Researcher: A phenylalanine sits between an isoleucine and a cysteine in a loop of our target, an OmpA family protein from Chryseobacterium. A 65-residue minibinder covers that loop and the neighbouring strands.

Target: MQYNTYVNKFLILTIFFLSQCIWSQNFKFGYPEEVESNDIILLNMFRHRDGRFIDDSEINDLSTFLNRHNDKKFKIRIHIFGGASRGTISYTKSLSNSLIKKLAELNSNIIEIESCGDKYPIFCLERTEFKRRNNNRIEVICL

Starting binder: MREKILEVMKPFLTEEQFEEFVENVPLDQSDLMLIFTAIAMFNYNYFGKSAEEINAIYEELKKLQ

Predicted complex (target, then binder):
């Protein structure tokens, strides 16, 4: 009787905490000083004004961040949208592969690097280049 | 949720920026992280907001959860 009552209270508290964890996702833009499991860090490593090139200073900043948090493990997702044409798609794959190689050399605490290509648009891909470029992003997920 | 997000955004935007935000930023998505990403990317790329200001926006949006 006491064991079942104690286990039931523990299970209820566990379900409550799990529910709170699901609802308390942490989103960060840039390089935070502190990072916790399930934090999603959004990086705009593409040139702000042009949106077509990866800023080398952002690679260095990411390396510094990863080294500061070498006790953590990360997954990286790369979203690069070049346009609708087949030539543009081939170019964005080449850019993604080059970026993956650079990232893989930064720190051993990167567990996975996923090239998502243009599979997950947020802004409509039709109409304007501005909306298309806003889909370009790198997500660093703390595991 | 769209109306609540717009109320949160108002003090961070000029009237002109707010109109452009409403027109262009997709808020009718089921994934909240996609919504936050869209808000962040648009405010960064188009309005030139700093990372600190974008993170401040997120802290206010987080209260809607």
């Amino acid at each position: 009787m006491q064991y079942n009552t104690y286990v039931n209270k523990f299970l209820i508290l566990t379900i409550f905490f799990l529910s709170q964890c699901i609802w308390s996702q942490n989103f960060k833009f840039g390089y935070p000083e502190e990072v916790e499991s399930n934090d999603i860090i959004l990086l705009n490593m593409f040139r702000h004004r042009d949106g077509r090139f990866i800023d080398d200073s952002e690679i260095n900043d990411l390396s510094t961040f990863l080294n500061r948090h070498n006790d953590k493990k990360f997954k990286i997702r790369i979203h690069i949208f070049g346009g609708a044409s087949r030539g543009t798609i081939s170019y964005t794959k080449s850019l993604s592969n080059s970026l993956i190689k650079k990232l893989a050399e930064l720190n051993s605490n990167i567990i996975e690097i996923e090239s998502c290509g243009d599979k997950y648009p947020i802004f409509c891909l039709e109409r304007t280049e501005f909306k298309r470029r806003n889909n370009n992003r790198i997500e660093v997920i703390c595991l | 949720m769209r109306e609540k997000i717009l109320e949160v955004m108002k003090p961070f935007l000029t009237e002109e920026q707010f109109e452009e935000f409403v027109e262009n930023v997709p808020l009718d998505q089921s994934d909240l992280m996609l919504i936050f990403t869209a808000i962040a990317m648009f405010n960064y790329n188009y309005f030139g907001k700093s990372a600190e200001e974008i993170n401040a926006i997120y802290e206010e949006l987080k209260k809607l959860q």

Modeller: All structures and outcomes here are computed, not measured. Each candidate mutates the working design, our best binder so far, and is compared with it.

Researcher: In the binder's third helix, L34 touches target I122 and A40 touches target F27 and F29, while terminal Q65 has no steady partner. Are L34Y, A40E and Q65E together likely to reinforce the interaction?

Modeller: No, likely badly undermined, with no reliable pose. Burying glutamate against two phenylalanines could be costly, but the three mutations cannot be separated.

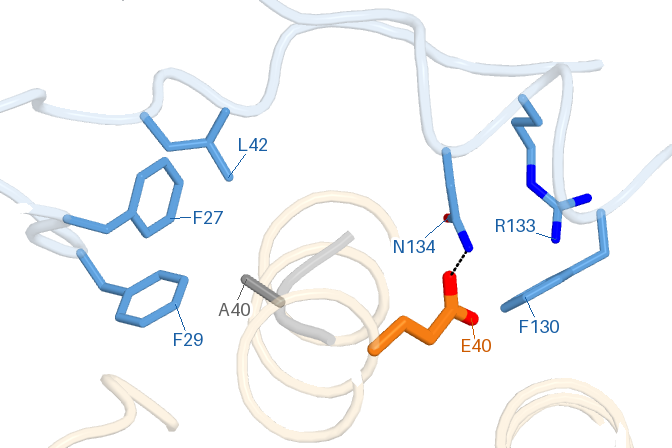
A40E near target F27, F29 and L42, with the old side chain gray, the new one orange and target residues blue. In every panel, a dashed line is a polar contact in that particular model; the text counts only contacts that most of the models share.

Researcher: Binder N45 hydrogen-bonds to target N44 and N134. What is your estimate for N45D?

Modeller: It greatly weakens binding, by this estimate, and the binder has no clear placement. Aspartate keeps the shape but cannot donate a hydrogen bond, which may be the amide's job.

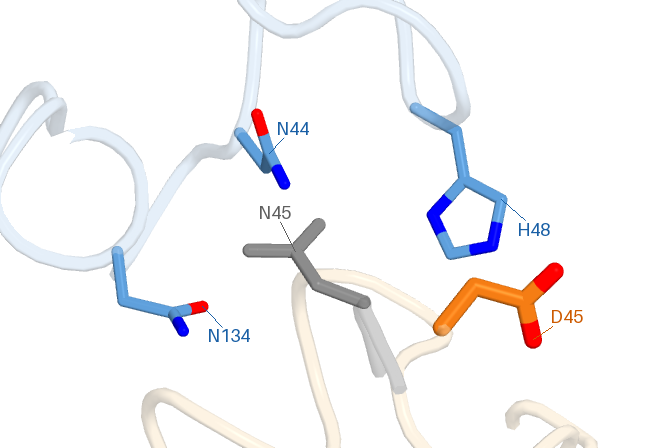
N45D near target N44 and N134.

Researcher: The binder's loop residue P26 rests on target I122 and F123, its A38 meets F123, and its A51 grazes target F29. Do P26I, A38Y and A51I improve recognition?

Modeller: No, predicted recognition worsens sharply, and the docking is uncertain. Added bulk may crowd the target loop, though no single mutation can be blamed.

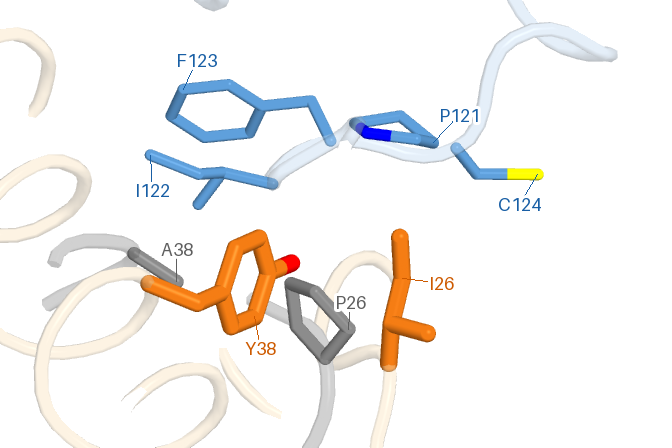
P26I and A38Y near target I122 and F123.

Researcher: Binder Y44 lies against target F29 and N44. Does Y44I damage the interface?

Modeller: Yes, binding likely suffers heavily, and no dependable pose emerges. A short, branched side chain probably cannot replace the ring's broad contact with F29.

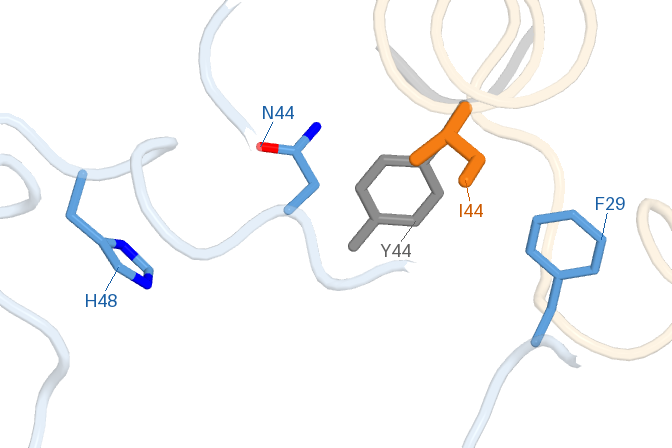
Y44I near target F29 and N44.

Researcher: Binder F42 leans on target F123. Is F42L likely to reinforce binding?

Modeller: No, likely severely undermined, leaving the arrangement unresolved. Leucine is still hydrophobic, so the ring's size or flat face seems to matter.

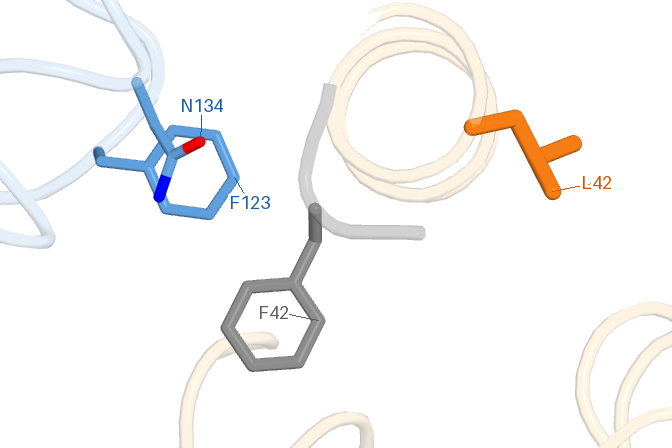
F42L near target F123 and N134.

Researcher: Back at binder Y44, beside target F29 and N44, how would you estimate Y44R?

Modeller: Binding weakens greatly, by this estimate. Arginine reaches the target's N44 but loses F29, and binder L34 and M41 each lose a contact. As with isoleucine, the missing aromatic ring is a plausible cause.

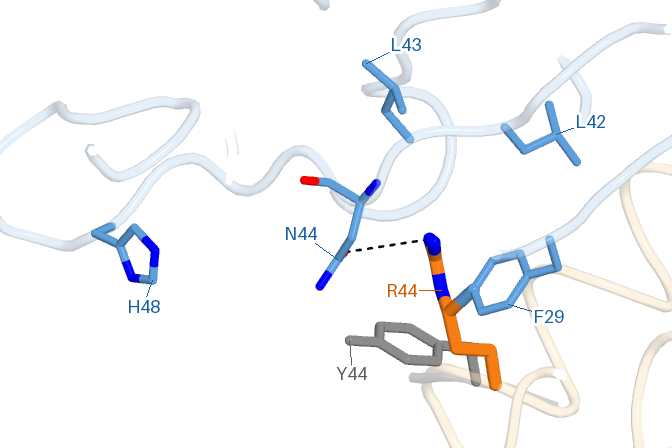
Y44R near target F29 and N44.

Researcher: Binder L34 contacts target I122. Does L34Q alone improve recognition?

Modeller: Yes, predicted recognition improves, and this becomes the working design. Glutamine only brushes I122, while binder M33 gains target E139 and binder Y58 gains target F29. A polar residue may suit this spot and let the helix settle differently, though its own contacts explain little.

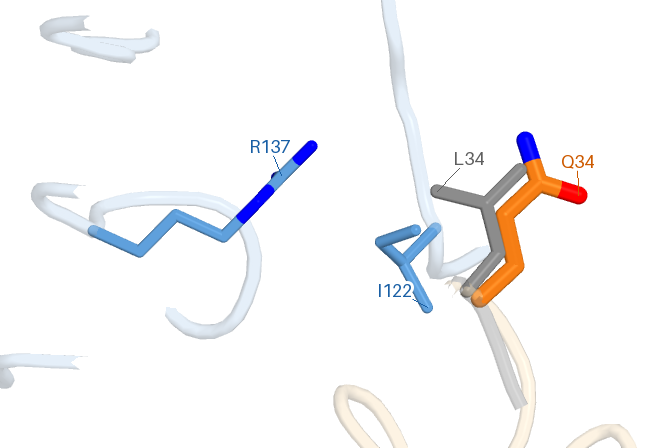
L34Q near target I122 and R137.

Researcher: Binder A40 now touches target F29. Does A40M damage the interface?

Modeller: Yes, binding likely suffers badly. Methionine reaches both F27 and F29 on the target, but binder M33 loses target I40 and E139, and binder F36 loses F27. The longer side chain may wedge the helix away.

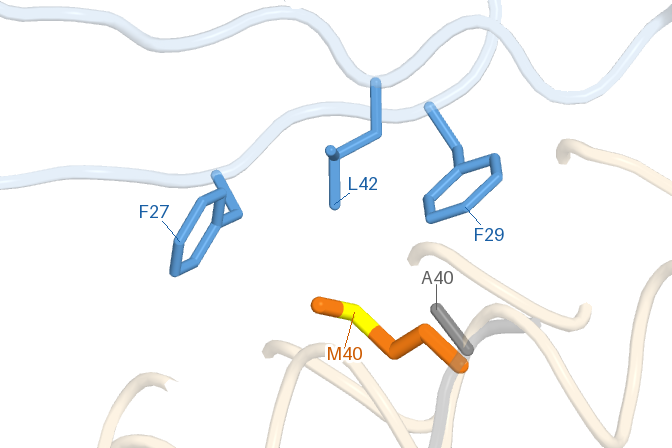
A40M near target F27, F29 and L42.

Researcher: Is N45Y likely to reinforce the interaction, given the binder amide's hydrogen bonds to target N44 and N134?

Modeller: No, likely greatly undermined, without a trustworthy pose. With aspartate also faring poorly, this position appears to need a compact, neutral hydrogen-bonding group.

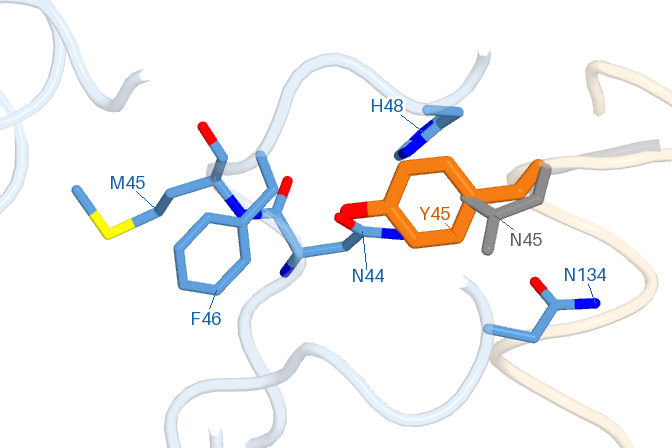
N45Y near target N44 and N134.

Researcher: In the binder's fourth helix, N55 touches target F29 and hydrogen-bonds to its backbone. Your estimate for N55L?

Modeller: Much weaker binding, by this estimate, with no settled position for the binder. Leucine is similar in size but would probably leave that backbone group without a partner.

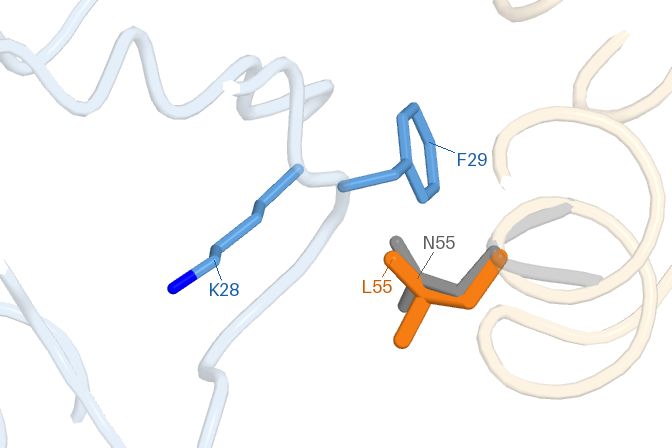
N55L near target K28 and F29.

Researcher: Binder P26 sits against target I122 and F123. Does P26M improve recognition?

Modeller: No, predicted recognition worsens. Methionine trades both for target C124, and binder A40 loses target F29, although binder M41 gains I122. Proline's compact, rigid ring probably holds the two loops together better.

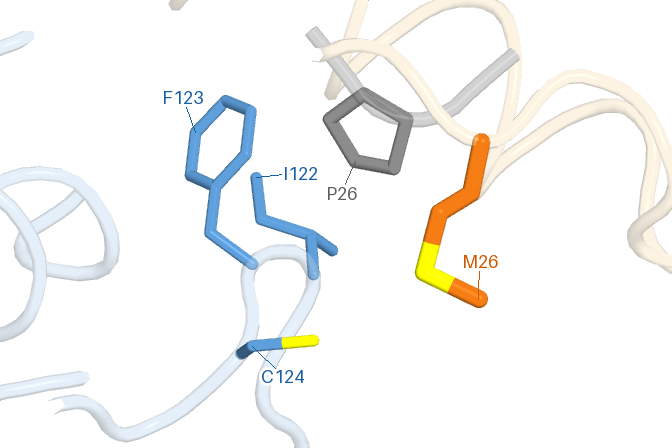
P26M near target I122, F123 and C124.

Researcher: Binder M33 touches target F27, I40 and E139, binder Q34 skims I122, and binder M41 spans target L42, N44, F123 and R137. Do M33D, Q34M and M41H damage the interface?

Modeller: Yes, binding likely suffers severely, and no convincing complex forms. Aspartate could repel E139, and histidine may fit poorly where flexible methionine lay, but their shares are unknown.

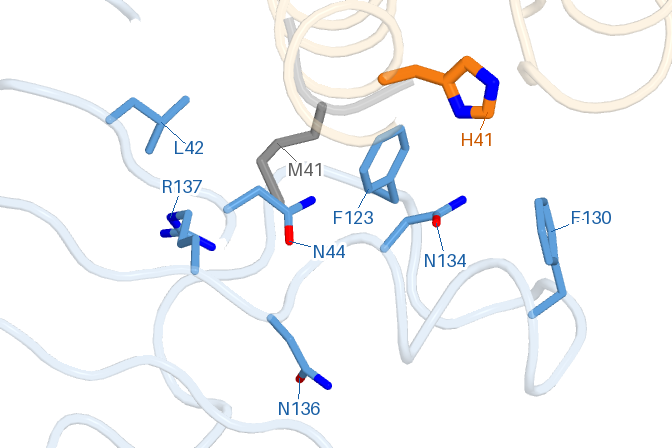
M41H near target L42, N44, F123 and R137.

Researcher: Binder Q29 and Q34 lightly touch target I122, and binder T37 meets target L42 and I122. Are Q29M, Q34I and T37E likely to reinforce binding?

Modeller: No, likely strongly undermined, with the pose in doubt. A glutamate near target E139 is one suspect among the three.

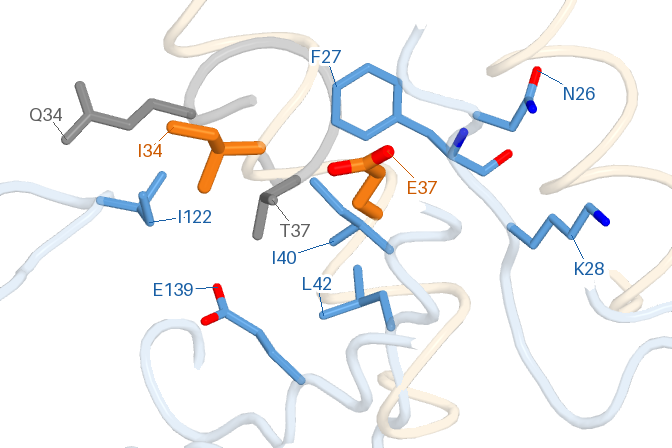
T37E and Q34I near target L42, I122 and E139.

Researcher: And your estimate for T37K alone, replacing that threonine against target L42 and I122?

Modeller: It strengthens binding, by this estimate, and joins Q34 in the working design. Lysine keeps both contacts, adds target F27 and forms a salt bridge with target E139. Its long hydrocarbon stem seems to cover the nonpolar patch while its tip reaches the acid.

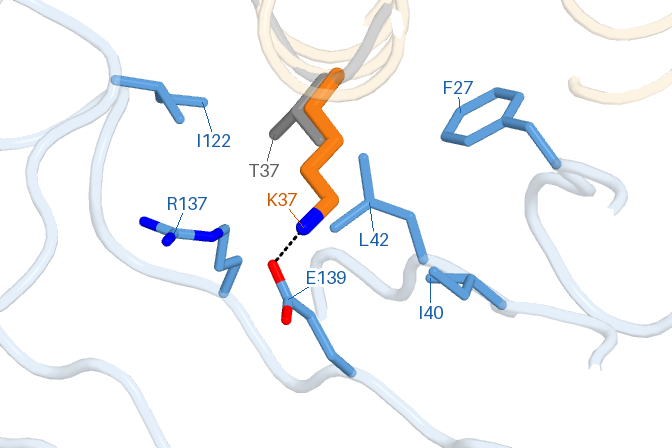
T37K near target F27, L42, I122 and E139.

Researcher: With lysine in place, binder A40 touches target F27 and F29. Does A40M improve recognition now?

Modeller: No, predicted recognition worsens. Methionine contacts target F27 and L42, while binder K37 loses its packing against E139 and approaches the like charge of target R137. Again, bulk here seems to displace the neighbours.

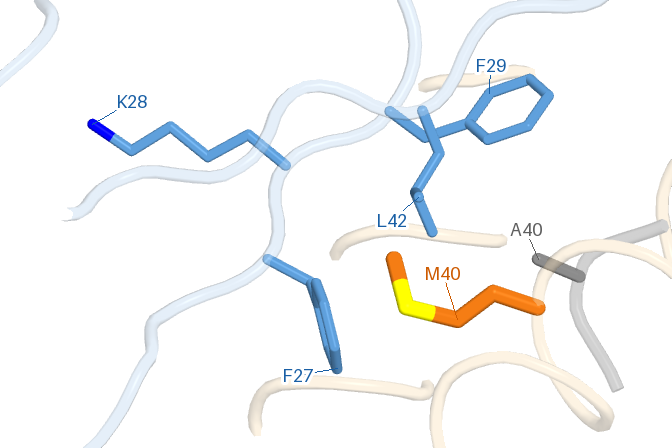
A40M near target F27, F29 and L42.

Researcher: Binder K37 pairs with target E139 and touches F27, L42 and I122. Binder Y46 contacts target F130 and N134, binder Y58 contacts F27, and the tyrosines hydrogen-bond to the backbones of F130 and F27 respectively. Do K37I, Y46W and Y58H damage the interface?

Modeller: No, they likely benefit binding, and all three enter the working design. The pose shifts, with binder I37 against target F27 and E139, W46 against F123, and H58 against F27. Binder N24 gains a backbone-to-backbone hydrogen bond with target C124, and binder P26 gains target P121 and I122. A closer hold on that loop may outweigh the lost salt bridge and tyrosine hydrogen bonds, but no one mutation can take the credit.

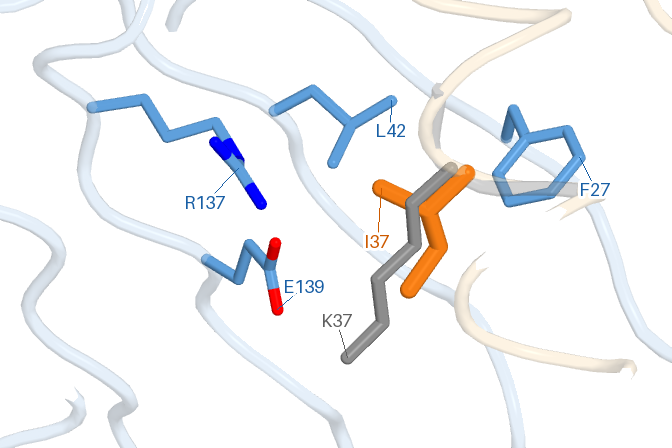
K37I near target F27, L42, R137 and E139.

Researcher: Binder A40 now rests on target F27. Is A40V likely to reinforce the interaction?

Modeller: No, likely greatly undermined, and no firm pose remains. Even valine may be too large here, and its branching suits a helix less well.

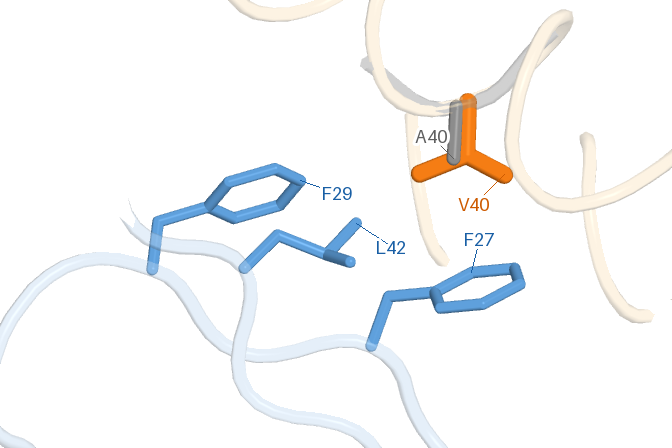
A40V near target F27, F29 and L42.

Researcher: Binder Q34 now lies against target Y120. What do you estimate for Q34M?

Modeller: Binding weakens greatly, by this estimate. Methionine contacts target I122 and the pose shifts. Binder M33 and F36 regain target F27, but the N24 bond to target C124 disappears, as do the P26 contacts with target P121 and I122. Like the original leucine, a nonpolar residue here may favor a poorer seating.

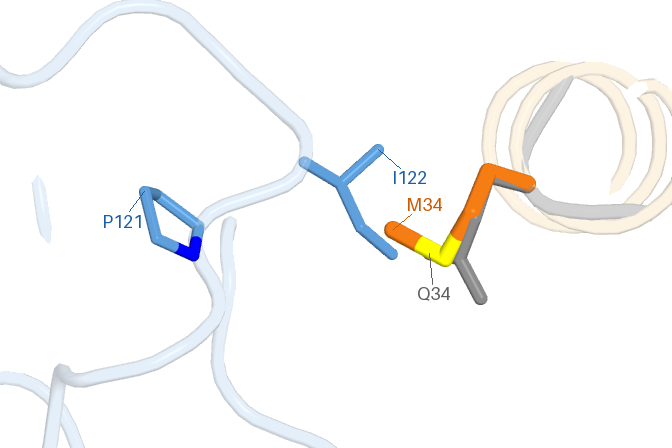
Q34M near target P121 and I122.

Researcher: Which design comes out best, and what does this target want?

Modeller: The best carries L34Q, T37I, Y46W and Y58H. It is predicted to bind far better than the start, with a confidently modelled interface.

Final binder: MREKILEVMKPFLTEEQFEEFVENVPLDQSDLMQIFIAIAMFNYNWFGKSAEEINAIHEELKKLQ

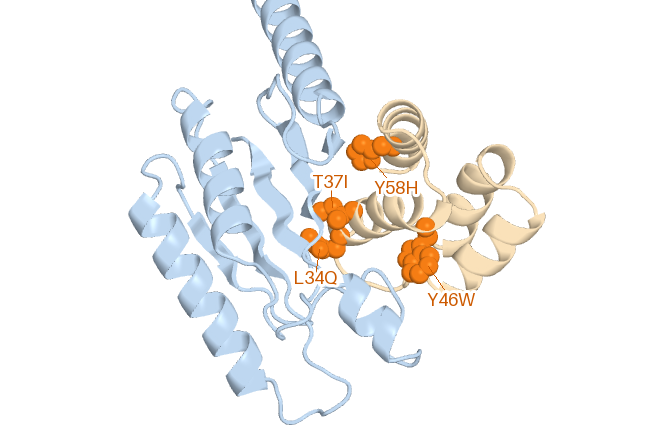
The final complex, with the target pale blue, the binder pale orange and the changed side chains as orange spheres.

Modeller: The predictions favor covering two aromatic patches on the target. Around the F123 loop, they favor the binder's rigid P26 and aromatic F42, joined in the best design by W46 and the backbone bond from N24. Along target F27 and F29, they favor a small A40, an aromatic Y44 and an N55 amide that bonds to the backbone, now at F27.

Between the patches, binder M41 spans target L42, I122 and R137, though it is never mutated alone, and binder N45 supplies a neutral amide for target N44. Binder position 34 does best with polar glutamine. Position 37 accepts lysine or, alongside W46 and H58, isoleucine, so a salt bridge there appears optional.

The predictions argue against enlarging binder position 40, removing the rings at 42 or 44, replacing the amides at 45 or 55, and putting methionine at 26 or 34. Acids at 33, 37 or 40 are also suspect, although they appear only in combinations.